# An antibody Fv against the histidine cluster of YbeY

The surface covered by the binder was largely helical, with a cluster of histidines, a hydrophobic patch and several charged side chains. It belonged to endoribonuclease YbeY from the Parcubacteria group, and the sequence used may be a single domain of that protein.

Target sequence: MIGVNNFTRSKVNSVEMKRQILKILKILKITKYHYLDVVFVTPKKISELHKKYLDKSGPTTVISVESGKSFRVGNSSGLGEIYLCPAEIKKSGLPNEYFLIHAILHLVGFDHKTEKQASKMLAKEKEICANIGI

Starting heavy and light variable domains: VH: QVQLVESGGGVVKPGGSLRVSCVVSGFIHFGDYNHWVRQAPGKGLEWVSSIYVIDGYINYAESVKGRFTISRDNAKNSLYLQMNSLRAEDTAVYYCARDNTELEPPFPLDPWGQGTLVTVSS VL: QAVVTQPPSVSGAPGQRVIISCTGSGSVIGDDNSVHWYQQLPGTAPKLLIYGDDERLSGVPDRFSGSKSGTSASLAITGLQAEDEADYYCQSSADNGNLVFGGGTKLTVL

Structure prediction before any mutation:
């Protein structure tokens, strides 16, 4: 149901990451979902995914893919895939958990395209960070 | 104190290209957008483009879509604007600006850089 | 294309009150949008004065105030001083997240 896979040379504690994911989902009151796969990838791989999913060039820190886009089945909140690039994230000076929280919120329907959306998403990001101690 | 410093302005012929840069001091936060805003000589402020620092989400003004590309280098905490197919109407002082995430959302632009002049002239 | 309109100029004598208006459609100025105000002295970058419709940035004199009603926002300057002579811009956001600046208002102190 929750997977954490690391295809990089960066050290990732997958047991701790799964624990953090479960805590985040509990805060969001997400009790029913199909899957969430968090995959750590290289800059080369995330560049390929960036082009594939977003039609953009070059590496990025995080890509989220909703489960519904791949299968077009029913309502959202089945979550999906999150691809994290630790090498790009390291450049930001922020921990992987910042980008994980951000990506999970996108998968559950938050956004930041309008002022109202951005305010709601930011408040939730701050709440989650406070609760998990980052 | 957060500071923004632009560079890379200059004179270029119509149809040419130029890249302007901005060094953005301070730490990255949730809600952090970086922006390019330009001002033609004797004219008002015109928003050009924004990038959301966390996930790279980008908006462009319609007047620059397809010609301009905004990007960031997070290791250098630097913002870029690649300007291609330049026209005379692109002549302006180009300011970088950052959302002030220490205030209440929706965030205003604070601070601004000093600006860098781009002149498109034959 | 979202548009926000300001008067091109306003003027006042020292000590007087002036109001600079900022108007648009409900999609750019309304209940779901915030208006920010910037001052630009000649030859300098803009600087923030008022954010979130009516909040003064720390260090801005209390003779500057902002308000919003319906599809209109206003910057009021009381006790007008010579150093207030500048260009003033309002800024909002469109529904697509694009930033929208007013055309600017030149304030002349007589």
């Amino acid at each position: 149901m929750i997977g954490v896979n690391n295809f990089t040379r960066s050290k990732v504690n997958s047991v701790e990451m799964k624990r953090q994911i479960l805590k985040i989902l509990k805060i969001l009151k997400i009790t029913k979902y199909h899957y969430l796969d968090v995959v750590f990838v290289t800059p080369k791989k995330i560049s390929e995914l960036h082009k594939k999913y977003l039609d953009k060039s070059g590496p990025t820190t995080v890509i989220s893919v909703e489960s519904g886009k791949s299968f077009r089945v029913g309502n959202s909140s089945g979550l999906g895939e999150i691809y994290l690039c630790p090498a790009e994230i390291k450049k930001s000076g922020l921990p992987n958990e910042y980008f994980l929280i951000h990506a999970i919120l996108h998968l559950v329907g938050f956004d930041h395209k309008t002022e109202k959306q951005a305010s709601k998403m930011l408040a939730k990001e701050k709440e989650i960070c406070a609760n998990i101690g980052i | 104190q957060v500071q923004l410093v632009e560079s890379g302005g200059g004179v270029v012929k119509p149809g040419g290209s130029l890249r302007v840069s901005c060094v953005v001091s301070g730490f990255i936060h949730f809600g952090d957008y970086n922006h390019w805003v330009r001002q033609a000589p004797g004219k008002g402020l015109e928003w050009v483009s924004s990038i959301y620092v966390i996930d790279g989400y980008i908006n462009y003004a319609e007047s620059v879509k397809g010609r301009f590309t905004i990007s960031r280098d997070n290791a250098k905490n630097s913002l870029y604007l690649q300007m291609n197919s330049l026209r005379a109407e692109d002549t302006a002082v180009y300011y970088c600006a950052r959302d002030n995430t220490e205030l209440e959302p929706p965030f205003p632009l604070d601070p601004w850089g000093q600006g860098t002049l781009v002149t498109v002239s034959s | 294309q979202a548009v926000v309109t300001q008067p091109p100029s306003v003027s006042g004598a020292p000590g007087q009150r002036v109001i600079i208006s900022c108007t648009g459609s409900g999609s750019v100025i309304g209940d779901d949008n915030s208006v920010h105000w910037y001052q630009q002295l000649p030859g300098t970058a803009p600087k923030l004065l008022i954010y979130g419709d009516d909040e003064r940035l720390s260090g801005v004199p209390d003779r500057f105030s902002g308000s919003k009603s319906g599809t209109s926002a206003s910057l009021a300057i009381t006790g007008l001083q010579a150093e207030d002579e500048a260009d003033y811009y309002c800024q909002s956001s469109a529904d697509n997240g694009n930033l929208v600046f007013g055309g600017g208002t030149k304030l002349t102190v007589l």

Every structure and effect on binding here was a computed prediction, presumably reasonable but never measured. Numbering is sequential along each chain rather than by an antibody scheme, and binder residues are marked heavy or light.

At the start, heavy CDR-H2 met target H102, H106 and H112, while heavy CDR-H1 reached target L94, Y98 and C129. Heavy CDR-H3 lay against target E115 and L122, and the light chain met target K113 and E115. Each variant was compared with the parent sequence, meaning the best design up to that point.

## The edges at target L94 and K116

I'd call heavy I28->F a loser for predicted binding, by a wide margin. The isoleucine, in CDR-H1, had rested against target S92 and L94, and with phenylalanine the binder could not be placed reliably. The ring may have been too bulky for that spot.

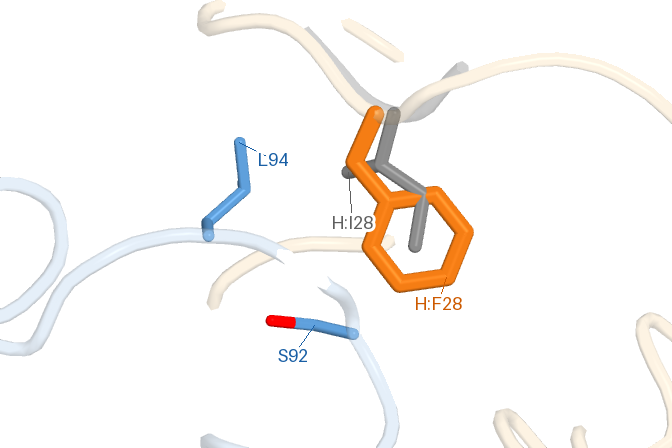
Heavy I28->F beside target S92 and L94, with the old side chain gray, the new one orange and target residues blue. In every panel, a dashed line is a polar contact in that particular model; the discussion ignores those that don't recur across predictions.

The light D32->P variant was thought to leave the binder far less able to bind. This CDR-L1 aspartate had only grazed target E115 and K116, yet proline left no dependable binding mode. Proline restricts the backbone and removes its NH, so it probably disturbed the loop.

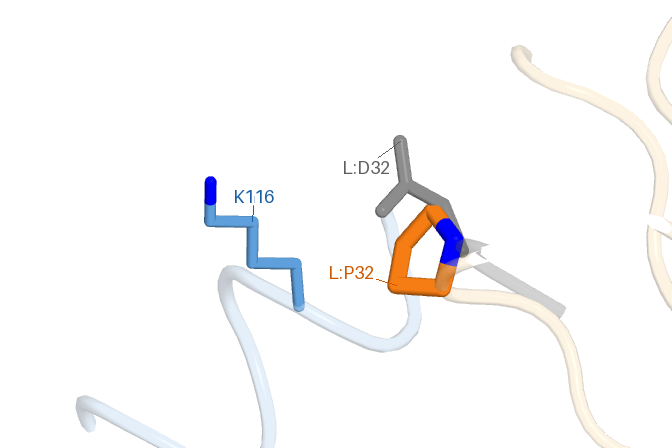
Light D32->P near target K116.

Predicted affinity for light D32->E stayed about the same. The longer acid turned a marginal contact into a salt bridge with target K116, perhaps gaining little because water competes for such pairs. The parent sequence was kept.

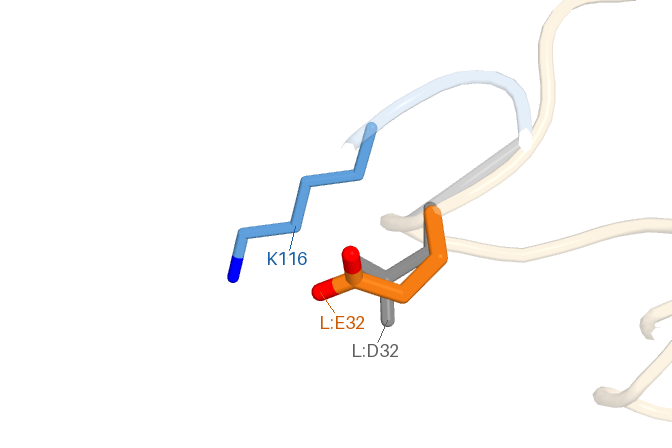
Light D32->E with target K116.

## The histidine cluster and nearby target E115

The computed verdict on heavy D55->A was much worse binding. The aspartate, in CDR-H2, had hydrogen-bonded to target H102, H106 and H112 while lying against the first of these. Alanine's side chain cannot make such bonds, which likely explained why the binder's placement became uncertain.

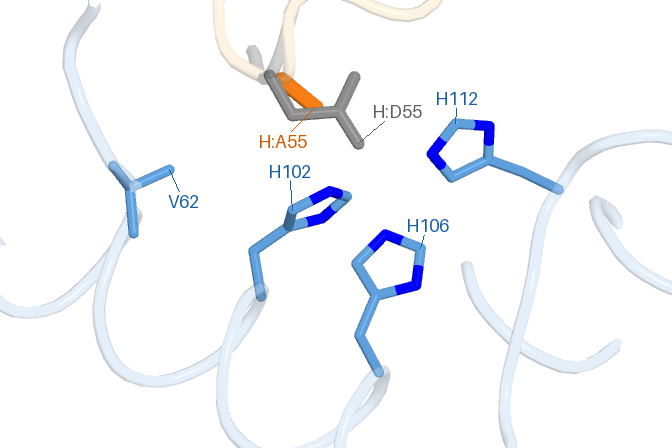
Heavy D55->A laid onto the parent's pose, with target H102, H106 and H112.

Modelled binding after light S34->T was essentially unchanged, and the mutation was not kept. Threonine retained the backbone hydrogen bond from CDR-L1 to target E115 and added a side-chain bond. However, light S93 lost its hydrogen bond and packing with target E115, and light G97 lost its backbone bond to target K113. The gain and losses may have cancelled.

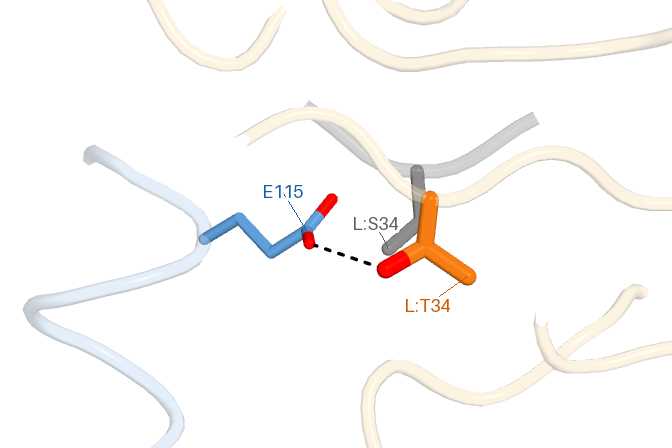
Light S34->T beside target E115.

I'd count heavy Y33->L as a large predicted loss. The CDR-H1 tyrosine had hydrogen-bonded to both the backbone and side chain of target H112. The leucine variant had no trustworthy placement, which left open whether the missing bonds or the new shape was responsible.

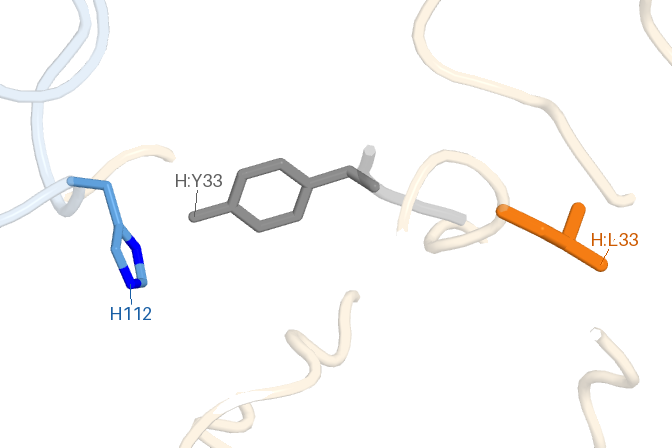
Heavy Y33->L laid onto the parent's pose, with target H112.

The heavy D55->N variant was expected to bind far less well. Asparagine nearly matches aspartate in size, but the bonded arrangement with target H102, H106 and H112 gave way to an uncertain complex. Together with the alanine result, this suggested that the histidines needed a carboxylate, with its charge and its accepting oxygens.

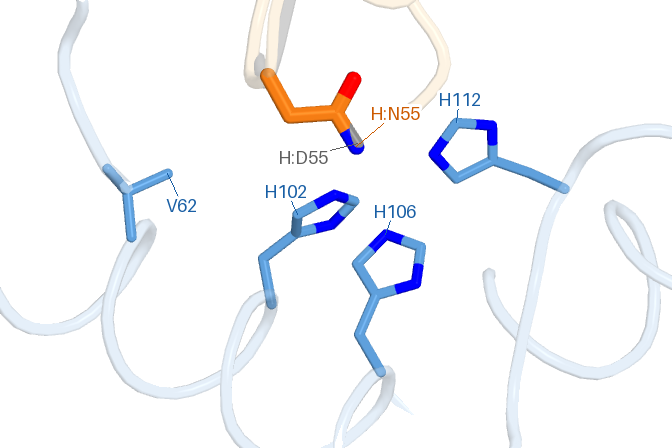
Heavy D55->N superposed on the parent's pose, among target H102, H106 and H112.

Predicted affinity for heavy Y33->I went up, and this variant became the parent sequence. Isoleucine gave up the hydrogen bonds to target H112 and made no lasting target contact of its own. Elsewhere, light D32 settled against target K116, and heavy P105 left target L122. The tyrosine's bonds were evidently dispensable. Isoleucine branches closer to the backbone than leucine and may have supported the loop better, but the contacts did not explain the gap between them.

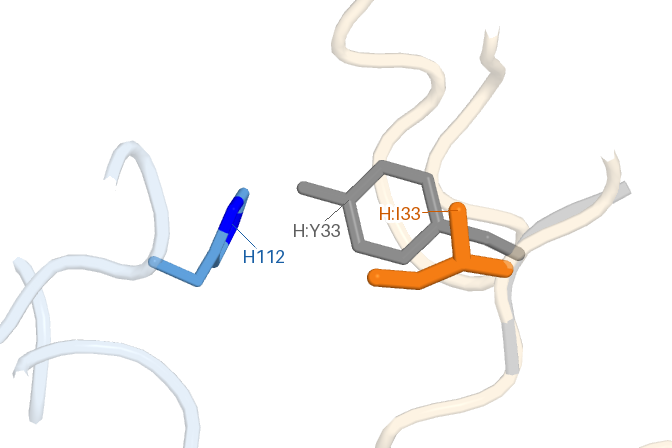
Heavy Y33->I near target H112.

For heavy Y52->H, the predicted verdict was sharply worsened binding. The CDR-H2 tyrosine had lain against target H102 and H112, whereas histidine reached only the latter. Light D32 also lost its contact with target K116. The smaller, more polar ring seemed unable to span the cluster.

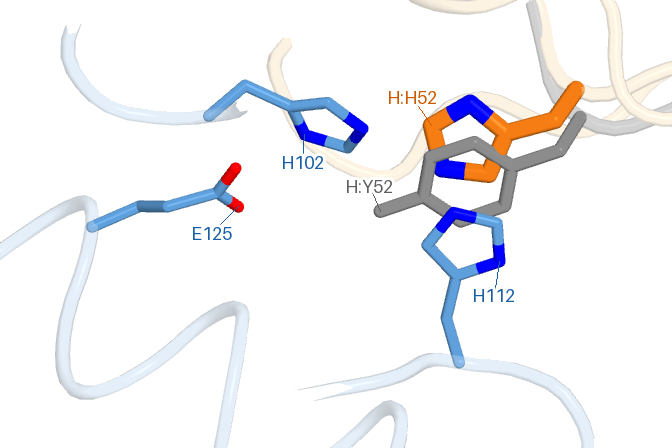
Heavy Y52->H with target H102, H112 and E125.

Binding after heavy D55->A, now made in the parent carrying heavy I33, was again predicted to be far weaker. Without the hydrogen bonds to target H102, H106 and H112, no convincing complex emerged. The need for aspartate appeared to hold in both backgrounds.

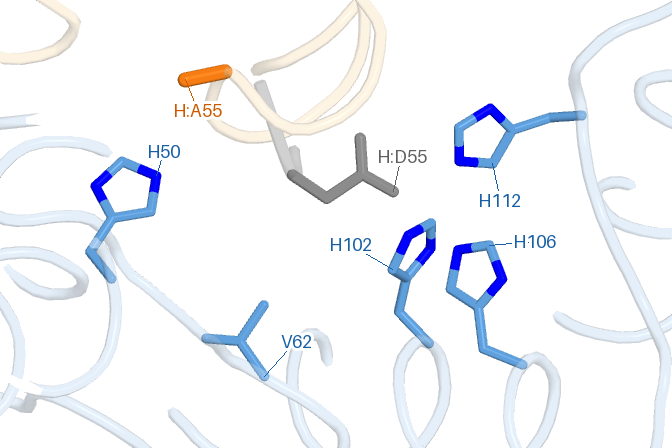
Heavy D55->A laid onto the newer parent's pose, with target H50, V62, H102, H106 and H112.

## Packing around target Y98, H102 and the C-terminal helix

I'd rate heavy F30->T a major loser for predicted binding. The CDR-H1 phenylalanine had nestled against target Y98, E125 and C129, and with threonine the binder's position was unresolved. A short polar side chain presumably could not fill the space between those helical residues.

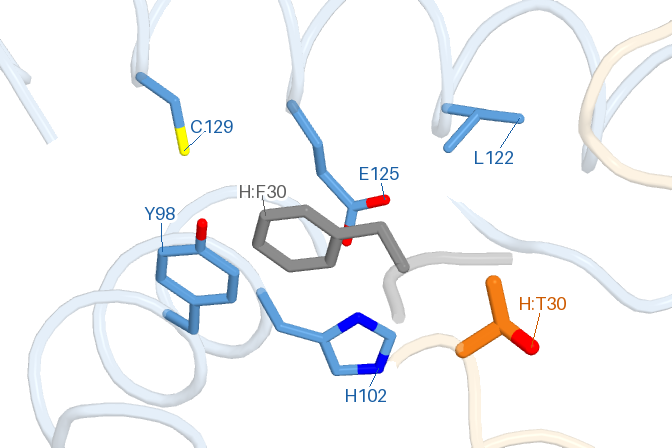
Heavy F30->T laid onto the parent's pose, with target Y98, E125 and C129.

Light S93->I was thought to make the binder much less able to bind. In this parent, the CDR-L3 serine only brushed target E115. Isoleucine held no steady contact, and heavy Y57 came away from target K113. A larger nonpolar group may have shifted the neighboring loops, though these small contact changes hardly accounted for so large a drop.

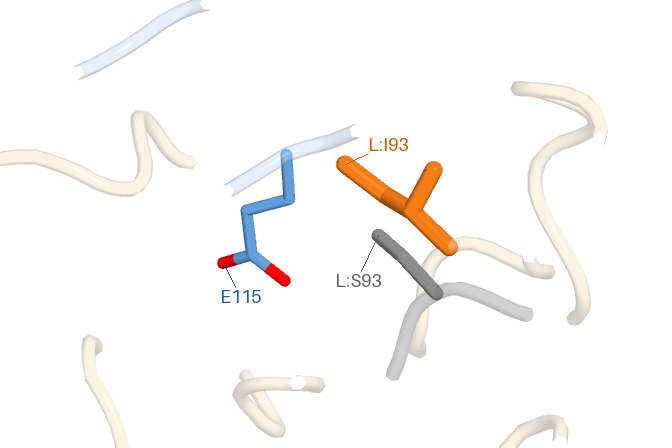
Light S93->I near target E115.

Predicted affinity for heavy Y52->L went down. Like histidine, leucine kept the contact with target H112 and lost that with target H102. Contacts from heavy Y57 to target K113 and from light D32 to target K116 also disappeared. Since polar and nonpolar replacements both fell short, tyrosine's reach and broad ring were probably what mattered.

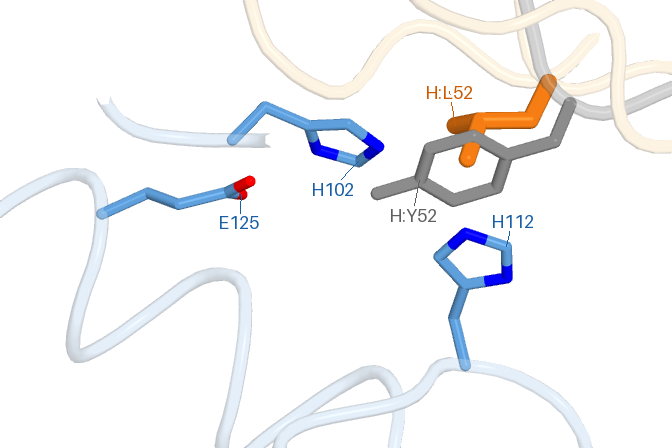
Heavy Y52->L with target H102, H112 and E125.

The modelled verdict on heavy G31->L was a steep decline in binding. This CDR-H1 glycine had only skimmed target L122, and the leucine variant found no reliable fit. There may have been no room for the side chain, or the loop may have needed glycine's flexibility.

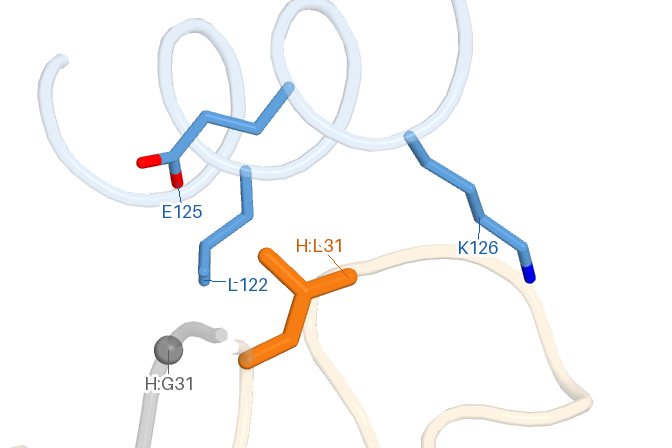
Heavy G31->L beside target L122, E125 and K126.

Binding after heavy I54->F was computed to be much weaker. The CDR-H2 isoleucine had sat against target F99 and H102 while its backbone hydrogen-bonded to target T61. Phenylalanine left the complex poorly defined, plausibly because its ring crowded a snug site right beside heavy D55.

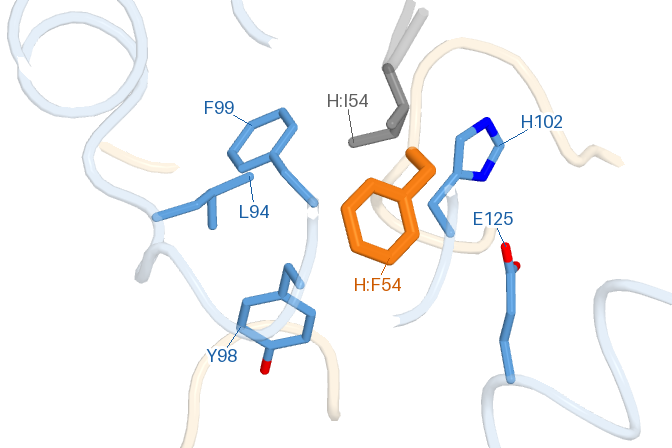
Heavy I54->F among target Y98, F99 and H102.

## Heavy CDR-H3 and the flank of CDR-H2

I'd call heavy P106->A a winner for predicted binding, and it was carried into the parent sequence. The CDR-H3 proline had pressed against target E115, which alanine scarcely reached. In exchange, heavy E104 came to rest on target L122 and formed a salt bridge with target K126. Removing the proline ring probably freed the loop to lie more favorably along the helix.

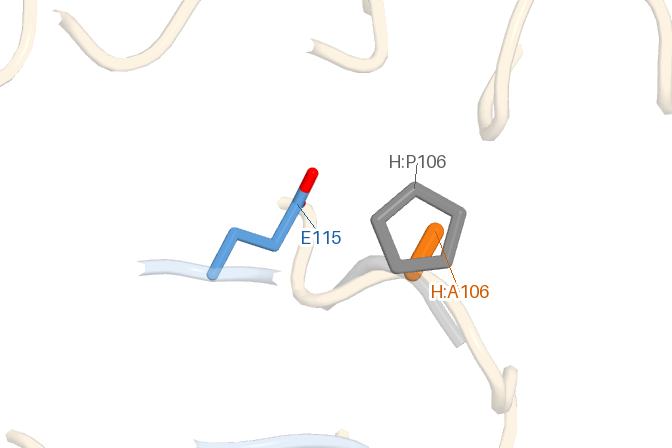
Heavy P106->A beside target E115.

The heavy I58->T variant was thought to leave the binder about as able to bind as before, and it was not adopted. The CDR-H2 isoleucine had made no persistent target contact, whereas threonine hydrogen-bonded to target K56. A bond to a flexible loop lysine may have been worth little more than the bonds to water it replaced.

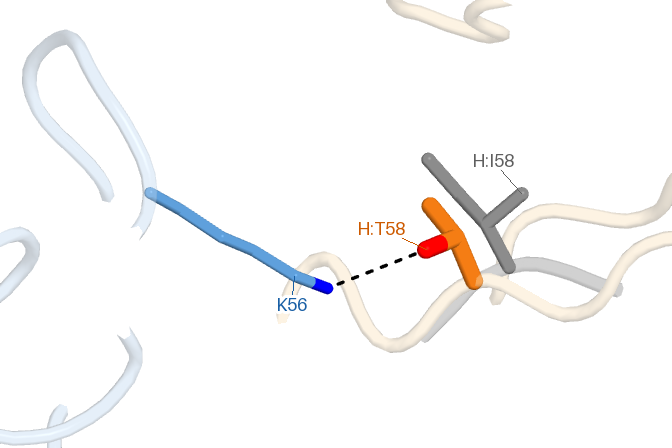
Heavy I58->T with target K56.

## The interface as a whole

The best design combined heavy Y33->I and heavy P106->A. It was predicted to bind far better than the start, and its interface was modelled with confidence.

Final sequences: VH: QVQLVESGGGVVKPGGSLRVSCVVSGFIHFGDINHWVRQAPGKGLEWVSSIYVIDGYINYAESVKGRFTISRDNAKNSLYLQMNSLRAEDTAVYYCARDNTELEPAFPLDPWGQGTLVTVSS VL: QAVVTQPPSVSGAPGQRVIISCTGSGSVIGDDNSVHWYQQLPGTAPKLLIYGDDERLSGVPDRFSGSKSGTSASLAITGLQAEDEADYYCQSSADNGNLVFGGGTKLTVL

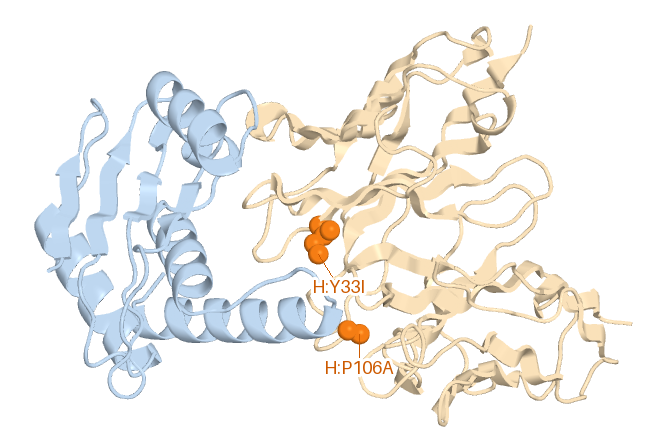
The final complex, with the target pale blue, the binder pale orange and side chains that differ from the start as orange spheres.

At the target's histidine cluster, the predictions favored aspartate at heavy 55, flanked by a broad aromatic ring at heavy 52 and a compact branched hydrophobe at heavy 54. Around target S92, L94 and Y98, they favored isoleucine at heavy 28, phenylalanine at heavy 30 and glycine at heavy 31. Heavy 33 did best as isoleucine, despite lacking a steady target contact.

Along the C-terminal helix, they preferred alanine to proline at heavy 106, with heavy E104 paired to target K126. Heavy F107, never varied, covered target A118, S119 and L122. On the light chain, either acid suited position 32 near target K116, serine or threonine suited position 34 near target E115, and position 93 did better as a small polar serine.

The predictions argued against neutralizing heavy D55, shrinking heavy F30 or heavy Y52, and adding bulk at heavy 28, 31 or 54 or at light 93. They also disfavored leucine at heavy 33 and proline at light 32. Mutations that simply added a polar bond at the rim brought no clear predicted benefit, and both gains appeared instead to come from how the loops sat on the target.